A tryptophan, with its broad indole ring, sits in a loop just beyond the N-terminal strand of the target, an antibiotic biosynthesis monooxygenase from a Deltaproteobacteria bacterium. The binder is a nanobody, and both chains are numbered sequentially. All structures and binding changes described here are computed predictions, not observations.

Target: MPATYRAWPPWCQHRRQDGPRGRPGEASMIVIAGSVAARPERREEAIRVARTMAAATRAEAGCVTYRFSADLDDPNTLLIFEEWESEEALARHFQSPHMAAFRQALPGLLAGVPALKRYGVASATAM

Starting nanobody: QVQLVESGGGLVQAGGSLRLSCTASGYTVSKARMAWYRQAPGKERELVAAIRIDGSTNYADSVKGRFTISRDNTKNTVSLQMDSLKPEDTAVYYCNAAVEVFGDGGALDFWGQGTQVTVSS

In silico complex, binder last:
């Protein structure tokens, strides 16, 4: 069955705050990585939606990397990799018009639940 | 792929009981807010009962004391025990899973196909 997105009603359940937020005024880089399966019959549309989202997101201040890829073992599985300069940049991203459009467009195209993790980064050095 | 399949609907006389079952595949019911909704002809779909990730429950006022939602994590099922049924409980009953995603205070909803419950007088 296709999924639909809705805002979480206040009376239903409030999302738990995970761990302490970073100190005010201290920037720490955030990585988000994960995957989601697209419905095979809607894969082309899912890719178009993902490309539109990625293009808009890369233009945001504080977005270092925003990339969708296809899984080599299952091309209906899309991978996401994101790097953000700070918690503040990620918070602004969540409020953007293109994120709002993405929330409405993507869920009907998915075969399953997105599996995402958020990583706090201690250090990042080019190799 | 997430799928929810309802069973246990049917025809029952007023005052009787039914137990609905919803089996999930492609997702673990303990990681979602699970719920039963119902829709009578010409009416909007309404929440009947919900069980949250932490196990807490809530019910529509019209069914409190008569209906009980429960979750079996071993069988990956959610059930609705419906006692003291009334003709106004007649509806299609839908299993729902609400899964928080994006970290933004919203959720994805997954729905079953529904099972008919008819309560005759």
């Amino acid at each position: 069955m296709p999924a639909t997105y809705r805002a979480w009603p206040p009376w239903c359940q409030h999302r738990r705050q995970d761990g302490p937020r970073g100190r005010p005024g201290e920037a720490s880089m955030i990585v988000i990585a994960g995957s989601v399966a697209a419905r095979p019959e809607r894969r082309e549309e899912a890719i178009r939606v993902a490309r539109t989202m990625a293009a808009a997101t890369r233009a945001e201040a504080g977005c270092v990397t925003y990339r969708f890829s296809a899984d080599l073992d299952d091309p209906n599985t899309l991978l996401i990799f994101e790097e953000w300069e700070s918690e503040e940049a990620l918070a602004r991203h969540f409020q953007s018009p293109h994120m709002a459009a993405f929330r409405q467009a993507l869920p009907g195209l998915l075969a399953g639940v997105p599996a995402l993790k958020r990583y706090g980064v201690a250090s990042a050095t080019a190799m | 792929q997430v799928q929810l399949v309802e069973s246990g609907g049917g025809l029952v006389q007023a005052g009787g009981s039914l137990r609905l079952s919803c089996t999930a595949s492609g997702y673990t019911v303990s990681k979602a807010r699970m719920a039963w909704y119902r829709q009578a002809p010409g009416k909007e779909r309404e929440l009947v009962a919900a069980i949250r990730i932490d196990g807490s429950t809530n019910y529509a006022d019209s069914v409190k004391g008569r209906f009980t939602i429960s979750r079996d994590n071993t069988k990956n099922t959610v059930s609705l025990q419906m006692d003291s049924l009334k003709p106004e409980d007649t509806a299609v009953y839908y299993c729902n899973a609400a899964v928080e995603v994006f970290g933004d205070g919203g959720a994805l909803d997954f729905w079953g196909q529904g099972t008919q419950v008819t309560v005759s007088s």

## Round 1: G106F and F110Y

Applied to the starting design, G106F with F110Y is predicted to favor binding. The start has no reliable placement on the target, but now CDR3 settles in: F106 lies against target Y5, R6, A7 and R103, and Y110 against target A3 and V113. A ring in place of glycine plausibly adds surface and restrains the loop, though the credit cannot be divided. Both swaps enter the running best.

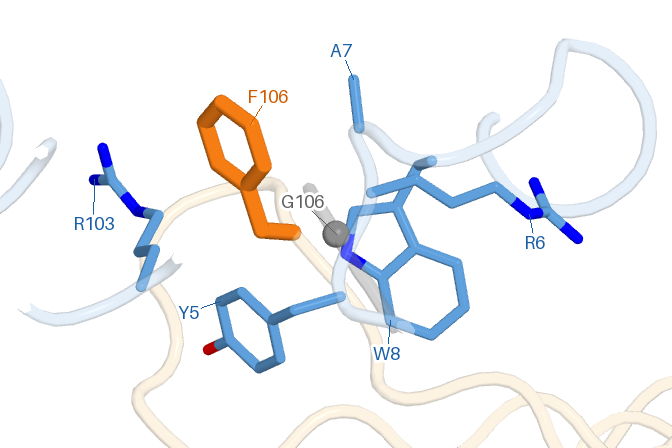
G106F, with the old residue gray, the new one orange, and target Y5, R6, A7, W8 and R103 blue. Only one of the repeated predictions is pictured each time, with dashes for its possible hydrogen bonds; a bond that most other predictions lack is treated as absent in the text.

## Round 2: V101G and L108V

The sequence containing V101G and L108V is predicted to bind far more loosely and is dropped. In the running best, CDR3 residue V101 touches target P114 and L116, while L108 touches target Y5, P107 and P114. Trimming both leaves no credible pose, perhaps because too little side chain covers this nonpolar patch.

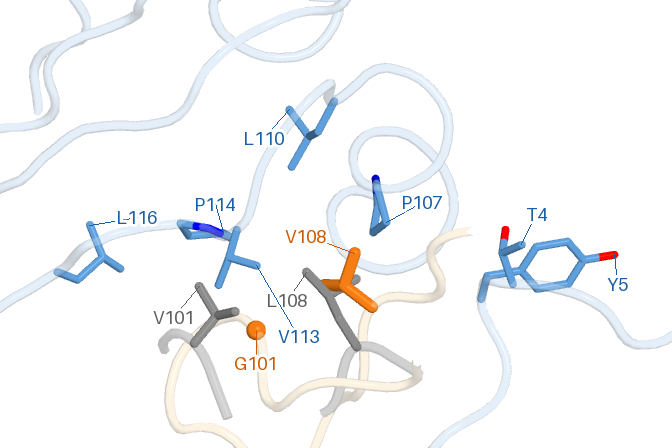
V101G and L108V beside target Y5, P107, P114 and L116.

## Round 3: A98T and L108D

The A98T/L108D mutant is expected to bind far less avidly than the running best, which stands. Binder A98 rests against target W8, where branched threonine may crowd the ring, and aspartate brings charge to the greasy site of binder L108. Either could explain why the mutant fails to dock convincingly.

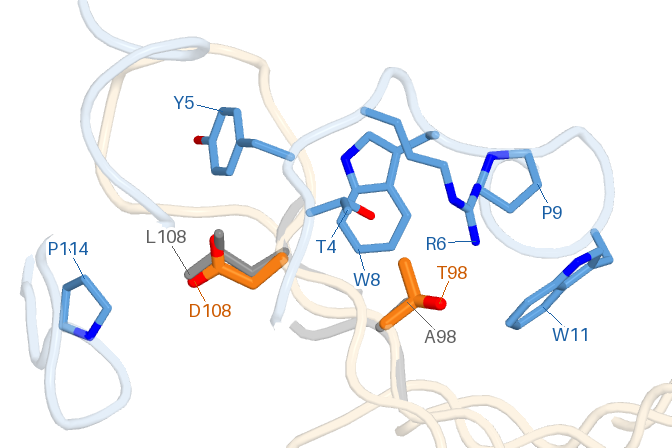
A98T and L108D laid onto the earlier pose, near target Y5, W8 and P114.

## Round 4: R33K and Y110R

In the model, R33K with Y110R strongly disfavors binding, and neither is kept. Beforehand, R33 in CDR1 meets target W11 and C12, and binder Y110 covers target A3 and V113; afterward the pose is uncertain. Trading a ring for a charge beside nonpolar residues is the harsher change, but its effect is not isolated.

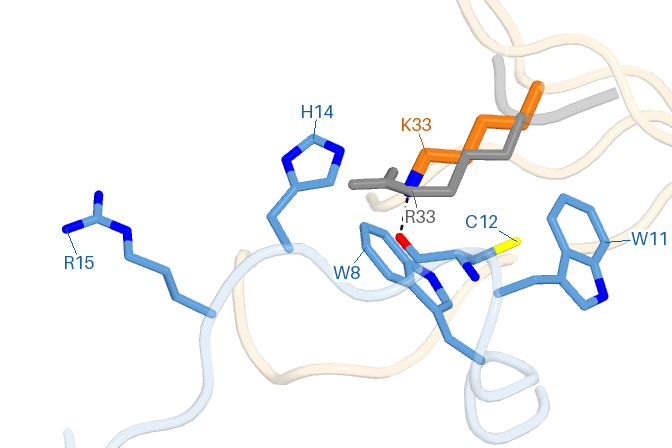
R33K near target W8, W11 and C12.

## Round 5: V101T

The sequence containing V101T is predicted to bind more tightly and becomes the running best. Threonine matches valine's shape but replaces a methyl with a hydroxyl. It keeps target P114, gives up target L116 and hydrogen-bonds to target Y5, a bond that probably explains the gain. Elsewhere binder L108 reaches target A3, while binder A50 and F106 release target W11 and Y5, respectively.

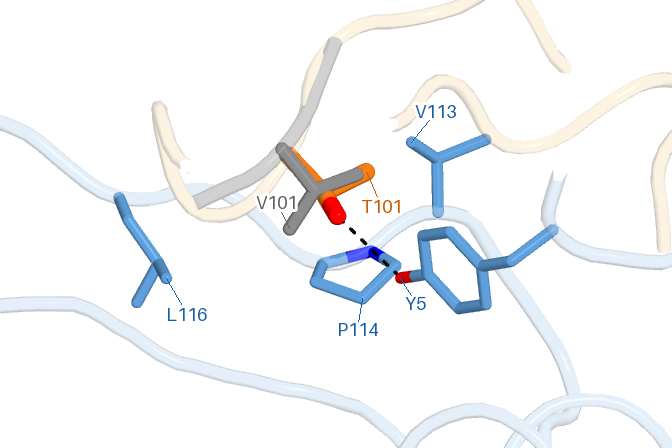
V101T among target Y5, V113, P114 and L116.

## Round 6: E100D and Y110R

The E100D/Y110R mutant is expected to bind much less avidly and is set aside. Binder E100 forms a salt bridge with target R15; aspartate, one methylene shorter, loses it and lies against target W8. Binder R110 retains target A3 but not V113. Both losses may matter, and a new contact between binder R45 and target M1 does not compensate.

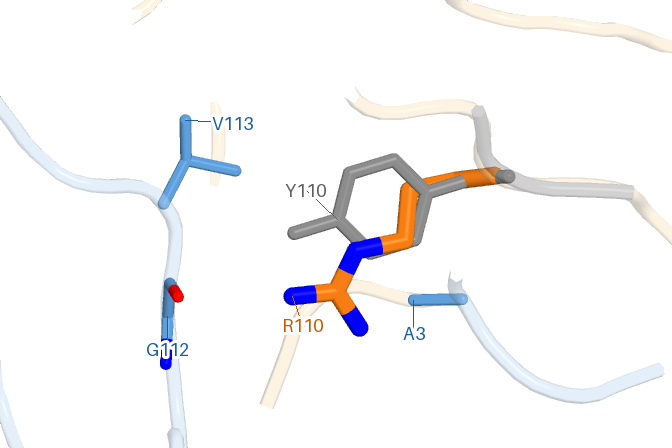
Y110R beside target A3, G112 and V113.

## Round 7: E100R and G103E

Applied to the running best, E100R with G103E is computed to disfavor binding heavily, so both are discarded. The charge reversal removes the bridge to target R15, and glutamate replaces a glycine that only grazes target F94. The nanobody shifts pose, and neither new residue holds a lasting contact. Repulsion from target R15 is one possible cause.

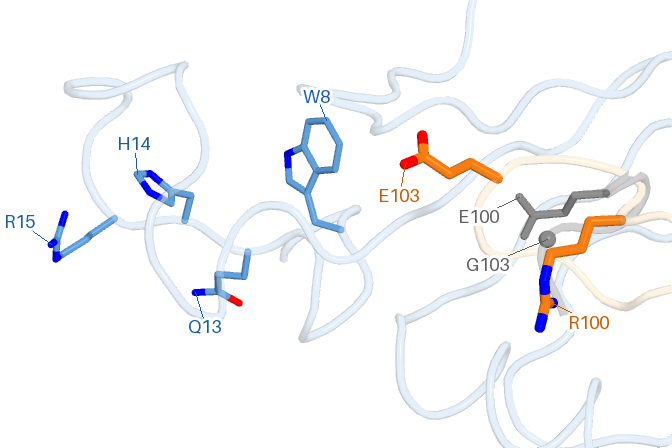
E100R and G103E with target W8, Q13, H14 and R15.

## Round 8: F106Y and A107L

The sequence containing F106Y and A107L binds with roughly unchanged predicted tightness and is not adopted. Binder Y106 keeps target R6, A7 and R103, adding Y5 and a backbone hydrogen bond to W8. Like alanine, binder L107 pairs with the backbone of target R6 and touches W8, but binder A98 loses its own W8 contact. Gains and losses may cancel.

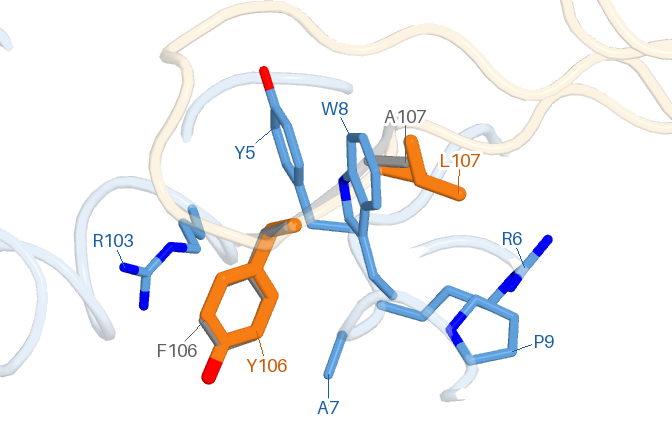
F106Y and A107L along target Y5, R6, A7, W8 and R103.

## Round 9: F106W

The F106W mutant is expected to bind about as avidly as the running best, so phenylalanine stays. The indole preserves contact with target R6, A7 and R103 and extends to Y5. A single ring apparently supplies most of what this surface rewards.

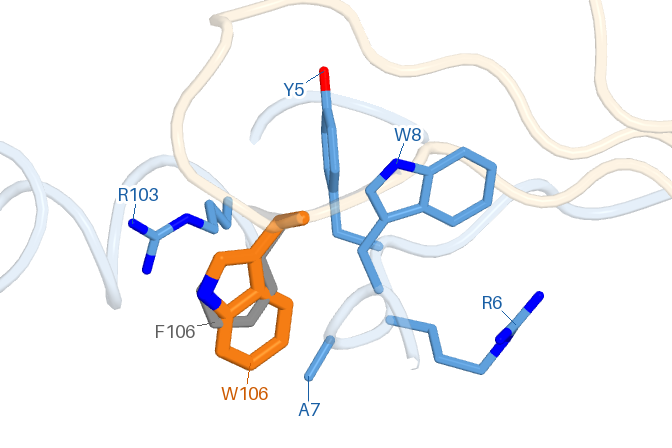
F106W against target Y5, R6, A7, W8 and R103.

## Round 10: A98Y and D104K

Together, A98Y and D104K are predicted to disfavor binding sharply and are dropped. Binder D104 lies on target F94 and forms a salt bridge with target R103, which lysine would likely repel. Tyrosine may also be too large for alanine's place beside target W8. No dependable pose remains to distinguish these explanations.

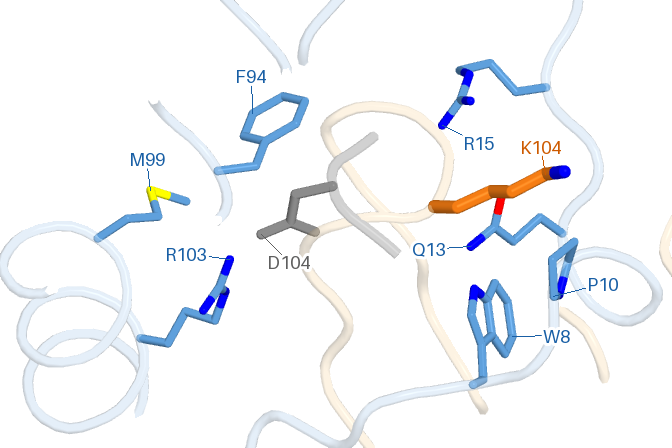
D104K laid onto the earlier pose, near target F94, M99 and R103.

## Round 11: G105R and A107G

The sequence containing G105R and A107G is modelled as binding far more loosely and is rejected. Binder G105 and A107 hydrogen-bond, backbone to backbone, with target W8 and R6, respectively; the mutant has no settled placement. Glycine permits unusual backbone angles, so removing one and adding another may upset this pairing.

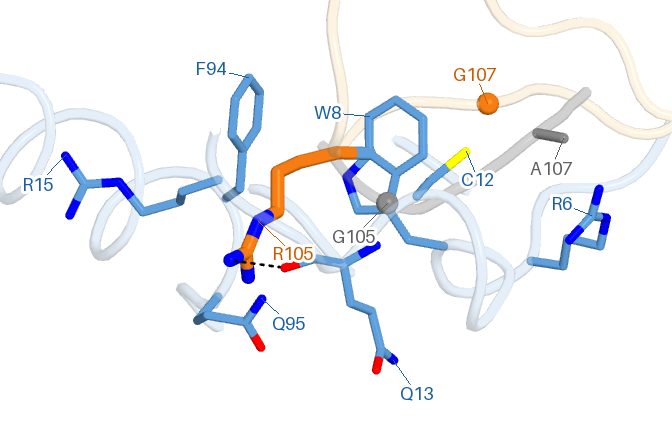
G105R and A107G with target R6, W8, R15 and F94.

## Round 12: G105S and Y110K

The G105S/Y110K mutant is expected to bind far less avidly, leaving the running best unchanged. The swaps alter the glycine paired with target W8 and the ring covering target A3 and V113, and no trustworthy pose results. Every trial of a cation at binder position 110 has fared badly, though always alongside another swap.

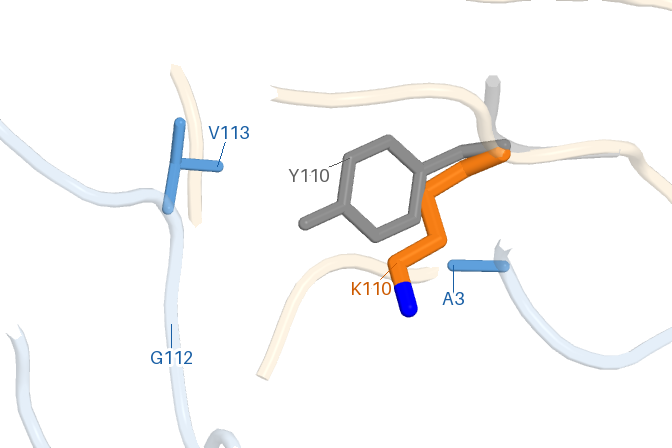
Y110K laid onto the earlier pose, beside target A3, G112 and V113.

## Round 13: R33T and R52K

Applied to the running best, R33T with R52K is predicted to favor binding, and both are carried forward. By this stage binder R33 touches target W8 and lies near the like charge of target R6; threonine instead nestles against target W11 and C12. In CDR2, R52 only brushes target W11, whereas lysine hydrogen-bonds to its backbone and touches C12.

Binder Y37 and N96 also gain hydrogen bonds to target R6, and binder A50 regains target W11. Removing a positive charge, which the earlier R33K does not do, may free target R6 for these partners, although neither swap is tested alone.

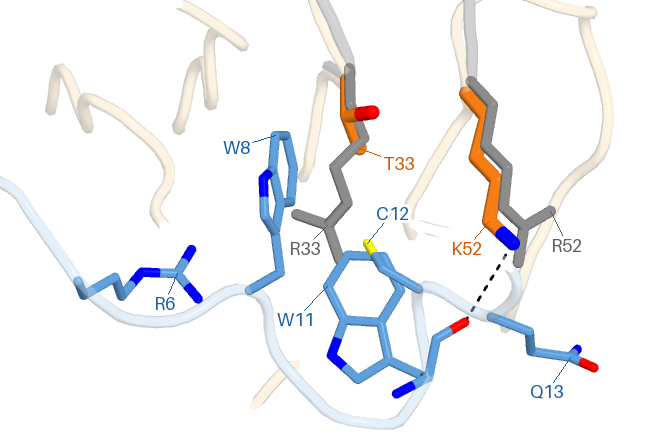
R33T and R52K near target R6, W8, W11 and C12.

## Round 14: F102I and L108F

The sequence containing F102I and L108F is predicted to bind much more loosely and is not kept. Binder F102 sits among target Y5, M99, F102, L106 and L116, while binder L108 now meets target T4, Y5 and P107. The mutant cannot be placed reliably, perhaps because one site is underfilled and the other overfilled.

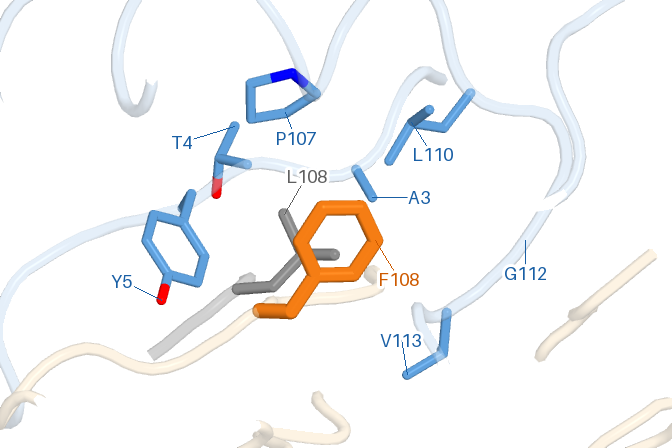
L108F beside target T4, Y5, P107 and V113.

## Round 15: F102L

The F102L mutant is expected to bind less avidly than the running best, which keeps its phenylalanine. Leucine holds target Y5 and M99 but misses target F102, L106 and L116, suggesting that the pocket needs the ring's reach. Binder D104 picks up target M99, but binder N96 loses its bond to target R6, and binder E100 and F106 each lose an interaction with target W8.

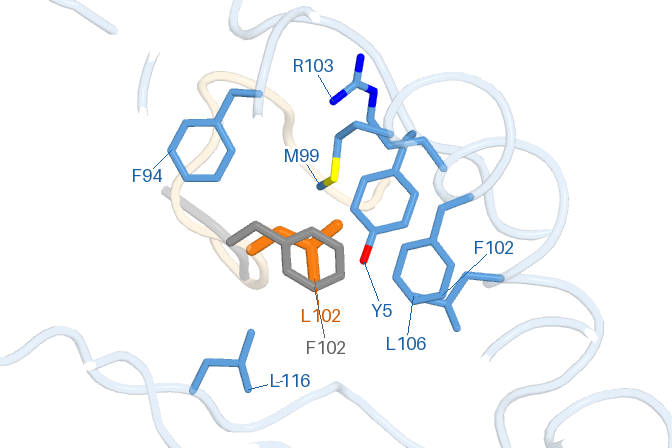
F102L among target Y5, M99, F102, L106 and L116.

## Round 16: T101V

In the model, T101V strongly disfavors binding, so threonine is retained. Valine still touches target Y5 and P114 but cannot hydrogen-bond to Y5, and the bond from binder N96 to target R6 also disappears. New contacts from binder F102 to target F94 and binder F106 to target Y5 do not make up the loss. This reversal of round 5 again points to the hydroxyl.

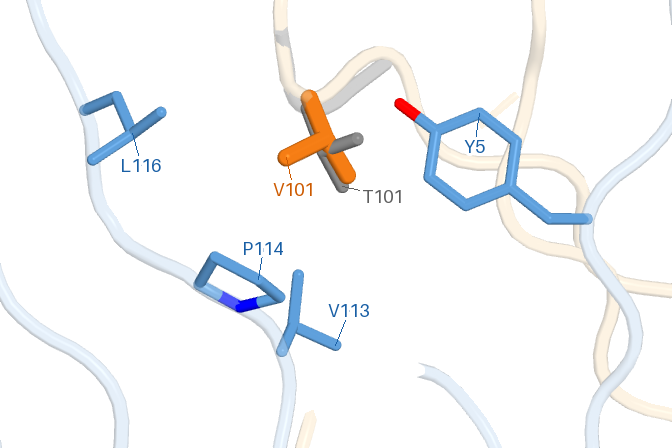
T101V among target Y5, V113, P114 and L116.

## What the target favors

The overall best comes from round 13. It carries R33T, R52K, V101T, G106F and F110Y, and is predicted to bind far better than the start.

Final nanobody: QVQLVESGGGLVQAGGSLRLSCTASGYTVSKATMAWYRQAPGKERELVAAIKIDGSTNYADSVKGRFTISRDNTKNTVSLQMDSLKPEDTAVYYCNAAVETFGDGFALDYWGQGTQVTVSS

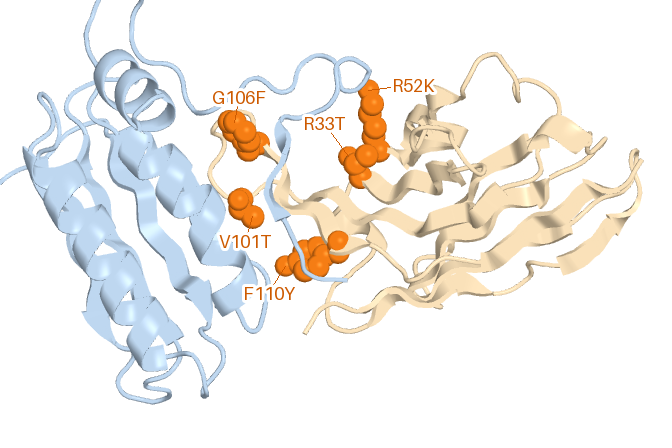
The final complex, with the target pale blue, the binder pale orange and side chains that differ from the start as orange spheres.

The predictions favor a CDR3 that runs along the target's N-terminal strand, pairing the backbones of binder G105, A107 and D109 with target W8, R6 and T4. On that frame, the binder does best with phenylalanine at 102 for the hydrophobic pocket, threonine at 101 for target Y5, leucine at 108, and aromatic rings at 106 and 110. Extra bulk at 106 brings no clear benefit.

Acidic binder residues D104 and D109 complement target R103 and R6, while binder E100 ends up hydrogen-bonded to target W8. Binder T33 and K52 together suit the target's W11 and C12.

The clearest things to avoid in the binder are losing the hydroxyl at 101 or the ring at 102. With less certainty, because the swaps come in pairs, the predictions also discourage positive charge at 100, 104 or 110, shortening E100, enlarging A98, and replacing G105 or L108.